Nanobody mutations against NADH-quinone oxidoreductase subunit C

The binder covered a surface built from a helix, neighbouring strands and loops near both ends of the target chain, where hydrophobic side chains lay among polar and acidic ones. The target was NADH-quinone oxidoreductase subunit C from Eubacteriales, possibly a single domain of it. All structures and effects on binding were computed, and none was tested by experiment.

Target sequence: MRDGIIMEVGAGSLVPEVLMLKHEGYRLVQICATKTEKGYELTYSFGQAYKLVNLRLKLAPGAEVVSISDIYEPAFLYENEIHDLFGIKVRMMALDYEGNLYRIDQKNPFQ

Starting nanobody: QVQLVESGGGLVQPGRSLRLSCAASGYNFSLLAIAWYRQAPGKQRELVASISDIGSTNYADSVKGRFTISRDNGKNTVYLQMNSLKPEDTAVYYCNVFFRDYWGQGTQVTVSS

The two are predicted to dock like this:
């Protein structure tokens, strides 16, 4: 079995791309983190039938990433593991009133 | 939602060049990876090239060094510059947001003497 396509994306594109994958019927396979000399590399893997797609982020030390658990609930487990193992901050995302995506700094933006 | 329209195809001789355009409307184009695919008669559609929001690119081995994907976010357009065209590049070319299984008409490229 071959490795899938790997697309390096910016942090701002993660959620839009994951939404497209969800809409197209892909399942979340895994989220992996690897320590690199310049920080961390996160790889989000998605599968559909025999296709494997990987979105890759390169993060500097101390950088944050937006959670995709609102799109794929099982992501929460991987994201918690990555935070616990590497200290990578995972922030929750919310849609604004008009459905646009935005980042928030707290776990419950509607308190 | 997002609409993508392909253009720029045509009939050309081997060794010549074409530039395809993928014009987008309706969604925030600058946040999406866009890919070019092609499908020759009787063959499966294949990924040709992709470009991410940050300009990261991928190419199929069969087109590396000959094709260049680029984007102009000010014009909401992604381009595929195809140089040194060969008869085996003959296909209908489609652009799409990455991994979406909904396709437009495409644009025909025919490389023939």

Numbering ran sequentially along each chain, without an antibody numbering scheme. Mutations were always in the binder, and each step was made from the running best. The starting design had no reliably placed binding position.

Step 1. If L32Y/D101N was introduced, binding was predicted to improve greatly. The binder now had a defined pose, with Tyr32 in CDR1 resting against the target's Pro16, Met20, Pro109 and Phe110, and Asn101 in CDR3 hydrogen bonding to its Gln48 and Lys51. A broad aromatic ring plausibly suited that hydrophobic patch, although neither mutation was tried alone. This became the running best.

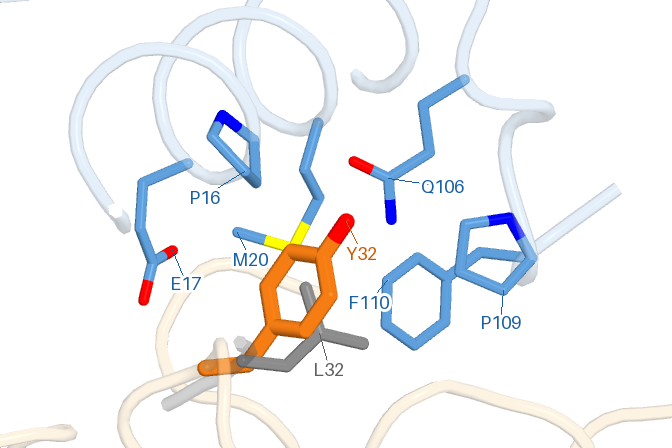
L32Y near target Pro16, Met20, Pro109 and Phe110, with the old side chain gray, the new one orange and target residues blue. Throughout, dashed lines are the polar contacts of just the one model drawn; a bond that most other predictions lack is treated as absent in the text.

Step 2. One would have expected Y27R/S52G to bind more weakly than the running best. Arg27 in CDR1 lost the tyrosine's contact with target Phe110. In CDR2, Ser52 had lain against target Met7 and hydrogen bonded to the Glu8 backbone, whereas glycine only grazed them. Binder Ser56 picked up a bond to that backbone, but Val2 and Tyr32 also let go of target Phe110. Both mutations were dropped.

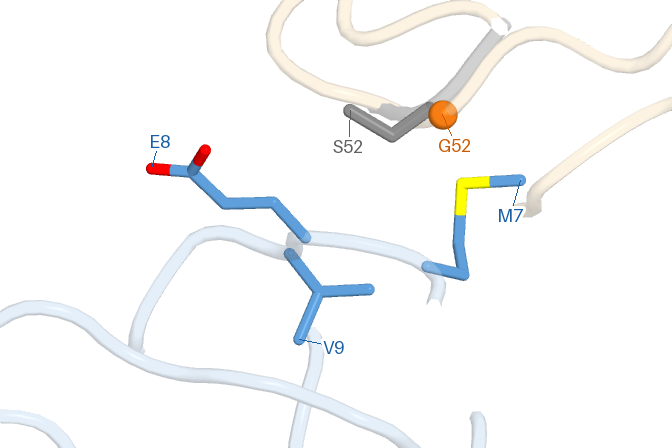
S52G beside target Met7, Glu8 and Val9.

Step 3. With the running best as the baseline, N28D/F99L raised predicted affinity. Position 28 in CDR1 made no lasting contact before or after. In CDR3, Phe99 had touched target Met20, Leu21, Tyr26, Val53 and Leu55; leucine kept only Leu21 and Val53, while binder Arg100 gained contact with Met20. The smaller side chain may have seated better, but the contacts did not clearly explain the gain. Both mutations were carried forward.

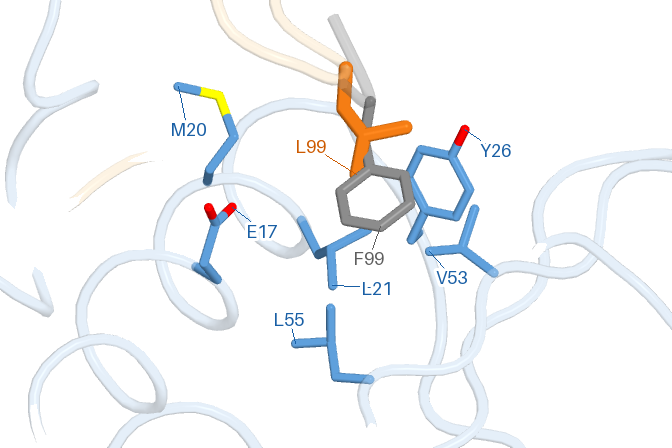
F99L among target Met20, Leu21, Tyr26, Val53 and Leu55.

Step 4. If D53S/I54V was introduced, modelled binding weakened greatly. Asp53 in CDR2 had touched target Val9 and Ser13 and hydrogen bonded to Ser13 and the Gly10 backbone. Serine kept only the Ser13 bond, and Val54 retained target Glu8 but lost Val9. Both shorter side chains apparently lacked the reach for this loop, and the pair was discarded.

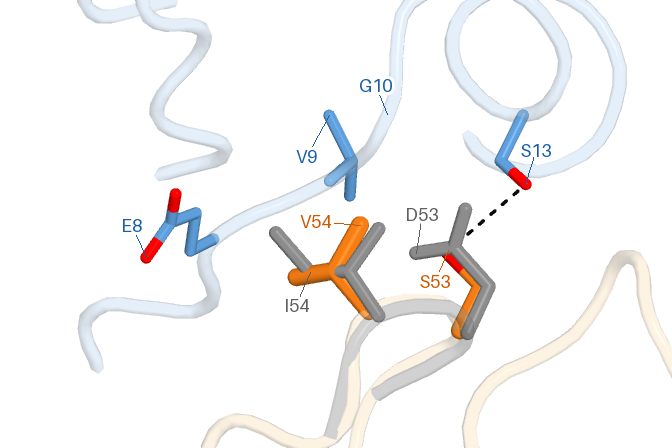
D53S/I54V beside target Glu8, Val9, Gly10 and Ser13.

Step 5. The D53N/L99K variant was expected to bind far more weakly than the running best. It could not be placed reliably on the target. Asparagine removed the charge from the group that had bonded to target Gly10 and Ser13, while lysine put a charge where Leu99 had met target Leu21 and Val53. Either could have been costly, and neither was kept.

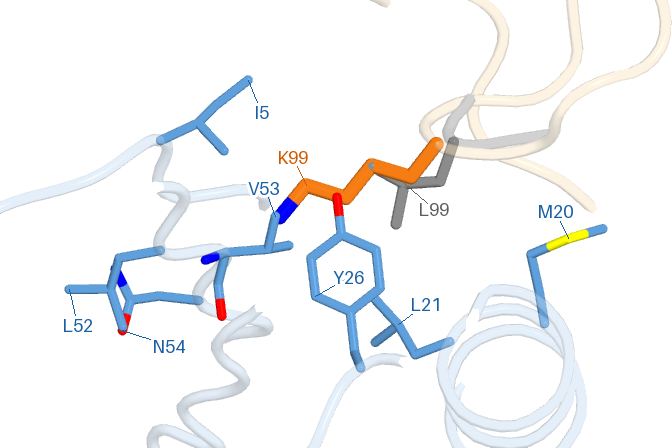
L99K laid onto the earlier pose, near target Met20, Leu21, Tyr26 and Val53.

Step 6. Against the running best, D28I/R100A lowered predicted affinity. Ile28, like the aspartate, made no persistent contact. Arg100 in CDR3 had lain against target Met20 and Phe110, but alanine only brushed Met20 and Glu24, and binder Tyr27 lost Phe110. Reduced coverage of that ring may have contributed. The running best stood.

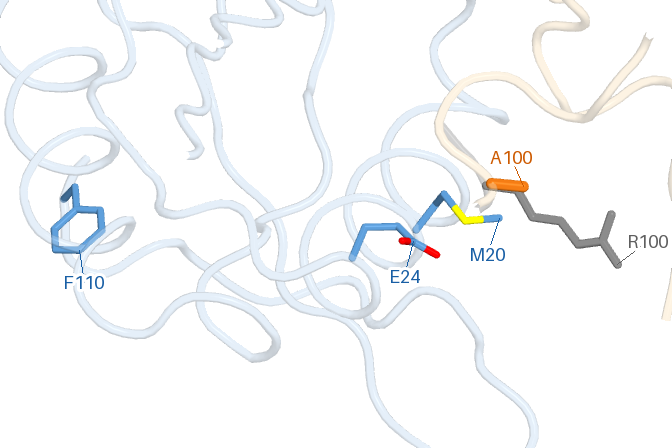
R100A near target Met20, Glu24 and Phe110.

Step 7. If Y32G/A33Q was introduced, binding was predicted to weaken sharply. No dependable pose remained. Glycine removed the ring that had covered target Pro16 and Phe110. Ala33 had touched target Met7 while its backbone bonded to Glu17, so glutamine may have crowded a close approach. The variant was set aside.

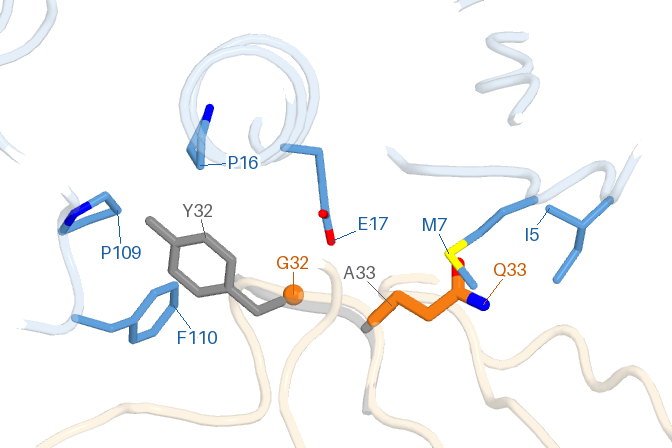
Y32G/A33Q laid onto the earlier pose, near target Met7, Pro16, Glu17 and Phe110.

Step 8. One would have expected N58L/R100W to bind much more weakly than the running best. Asn58 in CDR2 had touched target Ile5 and hydrogen bonded to the Ile6 backbone, a bond that a leucine side chain could not make. The pose shifted, leaving Leu58 just within reach of target Met7 and Trp100 skimming Phe110. Binder Leu31, Asp53 and Leu99 lost contacts too, so the disruption spanned all three CDRs. Neither mutation was retained.

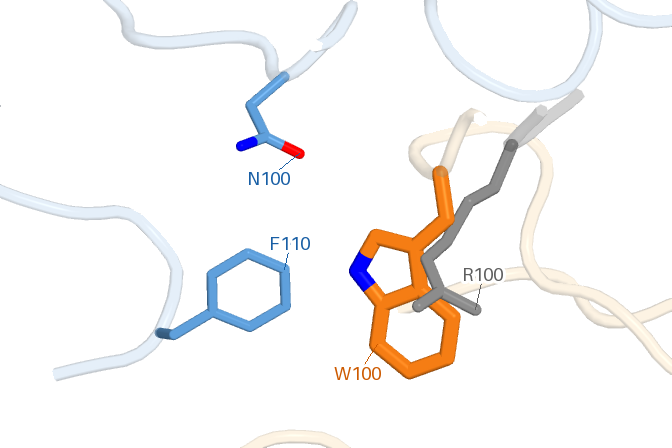
R100W near target Asn100 and Phe110, with the old binder laid onto the new pose.

Step 9. Relative to the running best, D53I/L99M greatly lowered predicted affinity. The binder's placement became uncertain. Isoleucine could not reproduce the aspartate's hydrogen bonds to target Gly10 and Ser13. Methionine preserved hydrophobic character opposite target Leu21 and Val53 and seemed the milder change, though its own effect was unknown. Both were dropped.

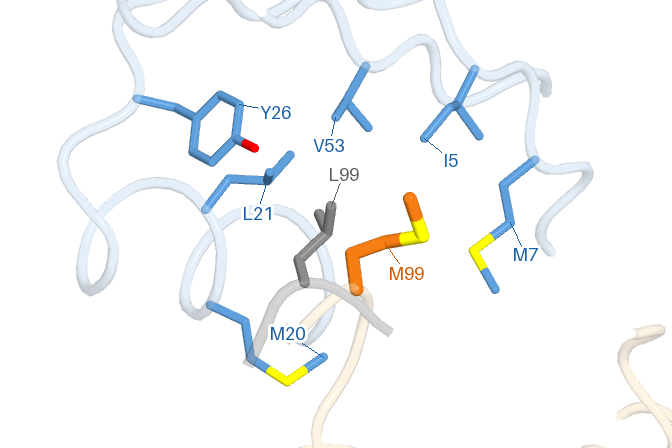
L99M among target Met20, Leu21, Tyr26 and Val53.

Step 10. If Y32F/R100L was introduced, modelled binding weakened. Phe32 stayed against target Pro16 but traded Phe110 for Ile104, and Leu100 kept target Phe110 while losing Met20. The missing hydroxyl may have let the ring settle differently, but its effect could not be separated from the loss of arginine. The running best was unchanged.

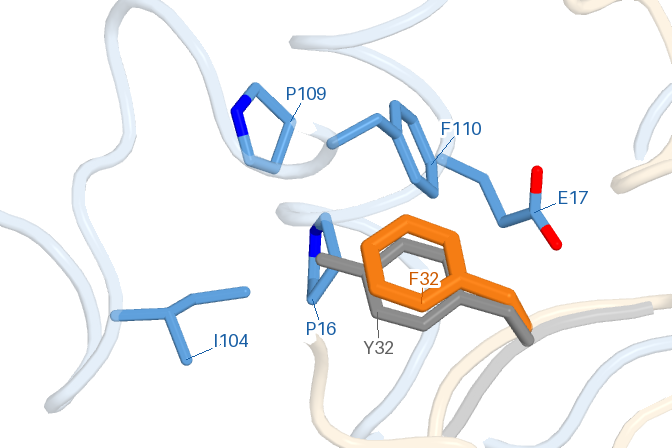
Y32F near target Pro16, Ile104, Pro109 and Phe110.

Step 11. The D53H/N101W variant was expected to bind far less tightly than the running best. It had no well-defined position on the target. Histidine put a ring where the compact aspartate had bonded to target Gly10 and Ser13. Tryptophan added bulk at position 101, whose backbone in the running best bonded to target Glu24. Crowding at either site was plausible, and the pair was discarded.

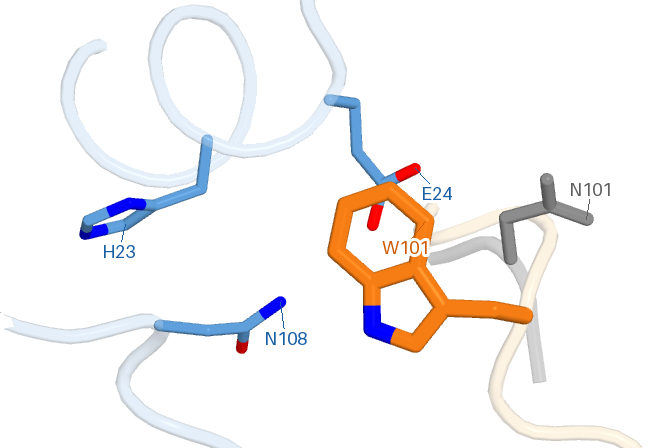
N101W laid onto the earlier pose, near target His23, Glu24 and Asn108.

Step 12. With the running best as the baseline, L31T/F98I sharply lowered predicted affinity. Again the pose was unresolved. Leu31 in CDR1 had bonded to target Ser13 through its backbone, which threonine could in principle also do. In CDR3, Phe98 had covered target Ile5 and Met7, and isoleucine offered those strand residues less surface. That suggested, without establishing, a role for the ring. Neither mutation was kept.

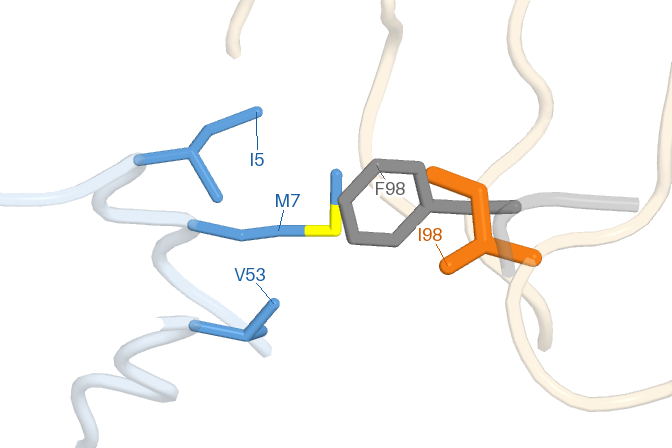
F98I laid onto the earlier pose, beside target Ile5, Met7 and Val53.

Step 13. If Y32F/D53I was introduced, binding was predicted to weaken greatly. No reliable pose emerged. Phenylalanine kept a ring available for target Pro16, while isoleucine removed the polar group facing target Gly10 and Ser13. A pose had survived Y32F in step 10 but not D53I in step 9, which cast more suspicion on position 53. The variant was dropped.

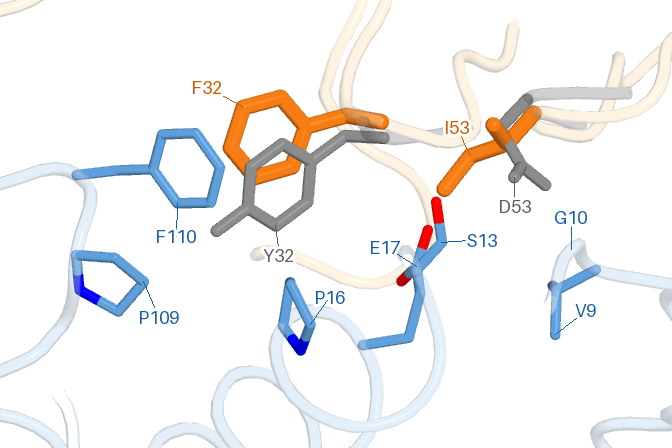
Y32F/D53I laid onto the earlier pose, near target Gly10, Ser13, Pro16 and Phe110.

Step 14. One would have expected Y32K/N58S to bind much more weakly than the running best. Its placement was also doubtful. Lysine replaced the ring against target Pro16 and Phe110 with a flexible, charged chain, and serine may have been too short to inherit Asn58's bond to the target's Ile6 backbone. The running best remained.

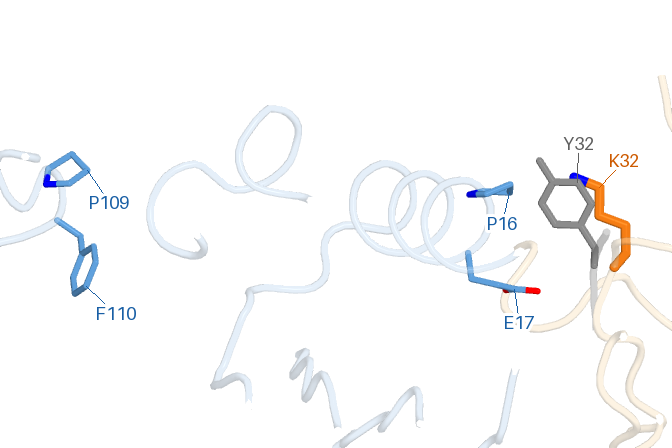
Y32K near target Pro16, Glu17, Pro109 and Phe110.

Step 15. Measured from the running best, R100S/N101S raised predicted affinity. Ser100 kept target Met20 and exchanged Phe110 for Glu24. Ser101 retained the backbone bond to Glu24 and added a side-chain hydrogen bond to it. Binder Leu99 gained a backbone bond to target Tyr26, Tyr102 reached Phe110, and Tyr32 reached Glu17. Small polar residues may have let CDR3 settle closer to the helix, since alanine at 100 had not sufficed in step 6. This became the running best.

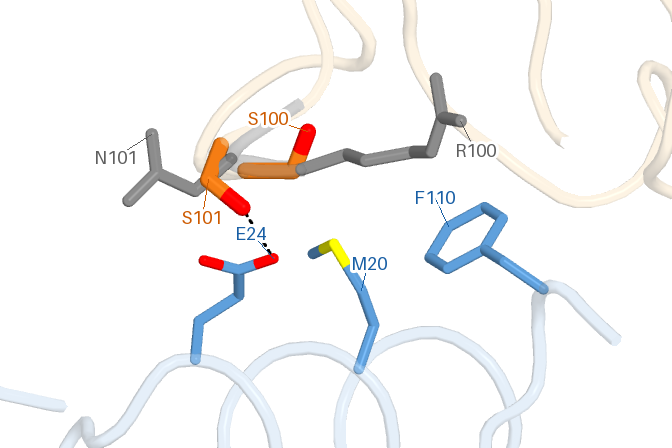
R100S/N101S near target Met20, Glu24 and Phe110.

Step 16. If L31F/S101N was introduced, modelled binding weakened greatly. Phe31 kept the leucine's backbone bond to target Ser13 and its contact with Pro16, and also lay against Gly12 and Ser13. Asn101, however, held target Glu24 only through its backbone. Binder Val2 lost target Phe110, Tyr32 lost Glu17, and Leu99 lost its bond to Tyr26. The larger ring or the loss of serine may have unsettled the fit, and both mutations were dropped.

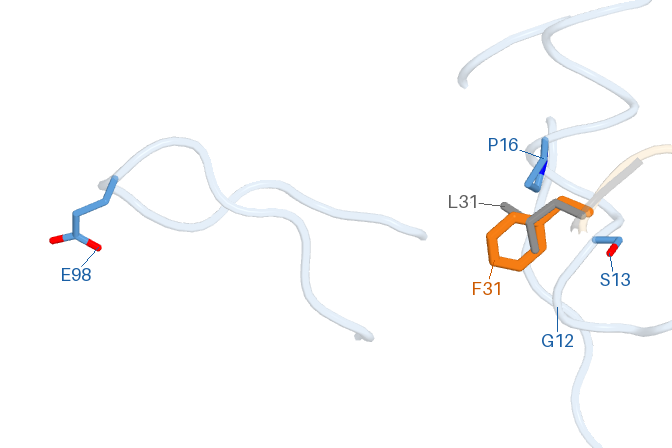
L31F near target Gly12, Ser13 and Pro16.

The overall best design came from step 15 and differed from the start by N28D/L32Y/F99L/R100S/D101S. It was predicted to bind far better than the starting nanobody, with a confidently modelled interface.

Final nanobody: QVQLVESGGGLVQPGRSLRLSCAASGYDFSLYAIAWYRQAPGKQRELVASISDIGSTNYADSVKGRFTISRDNGKNTVYLQMNSLKPEDTAVYYCNVFLSSYWGQGTQVTVSS

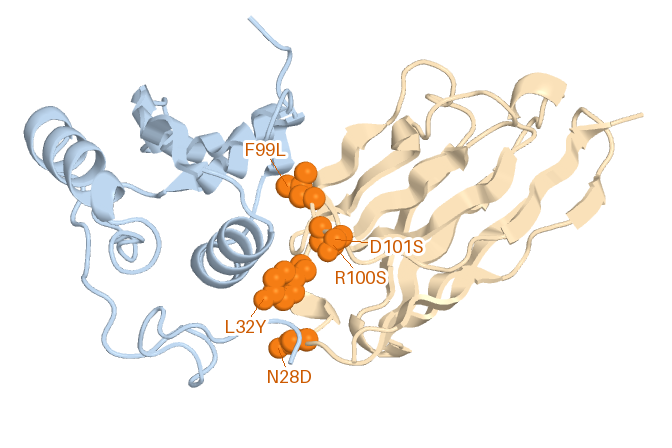
The final complex, with the target pale blue, the binder pale orange and side chains that differ from the start as orange spheres.

The predictions favored hydrophobic cover for the target's nonpolar patches. Binder Tyr32 spanned target Pro16, Glu17, Met20 and Phe110, with Val2, Tyr27, Val97 and Tyr102 also gathered around Phe110. The aromatic Phe98 covered target Ile5 and Met7, and the aliphatic Leu99 met Leu21 and Val53.

Elsewhere they favored compact hydrogen-bonding side chains: binder Asn58 and Ser52 along the target's Ile6 and Glu8 backbone, Asp53 at Gly10 and Ser13, and serines at 100 and 101 beside Glu24. Binder Ile54 reached target Val9, while the backbones of Leu31 and Ala33 bonded to target Ser13 and Glu17.

Because mutations always came in pairs, each preference was an inference. The predictions argued most consistently against replacing binder Asp53, as every such variant fared far worse. They also disfavored variants that removed the ring at 32 or 98, put lysine at 32 or 99, replaced Asn58, or placed large hydrophobic side chains at 100 or 101.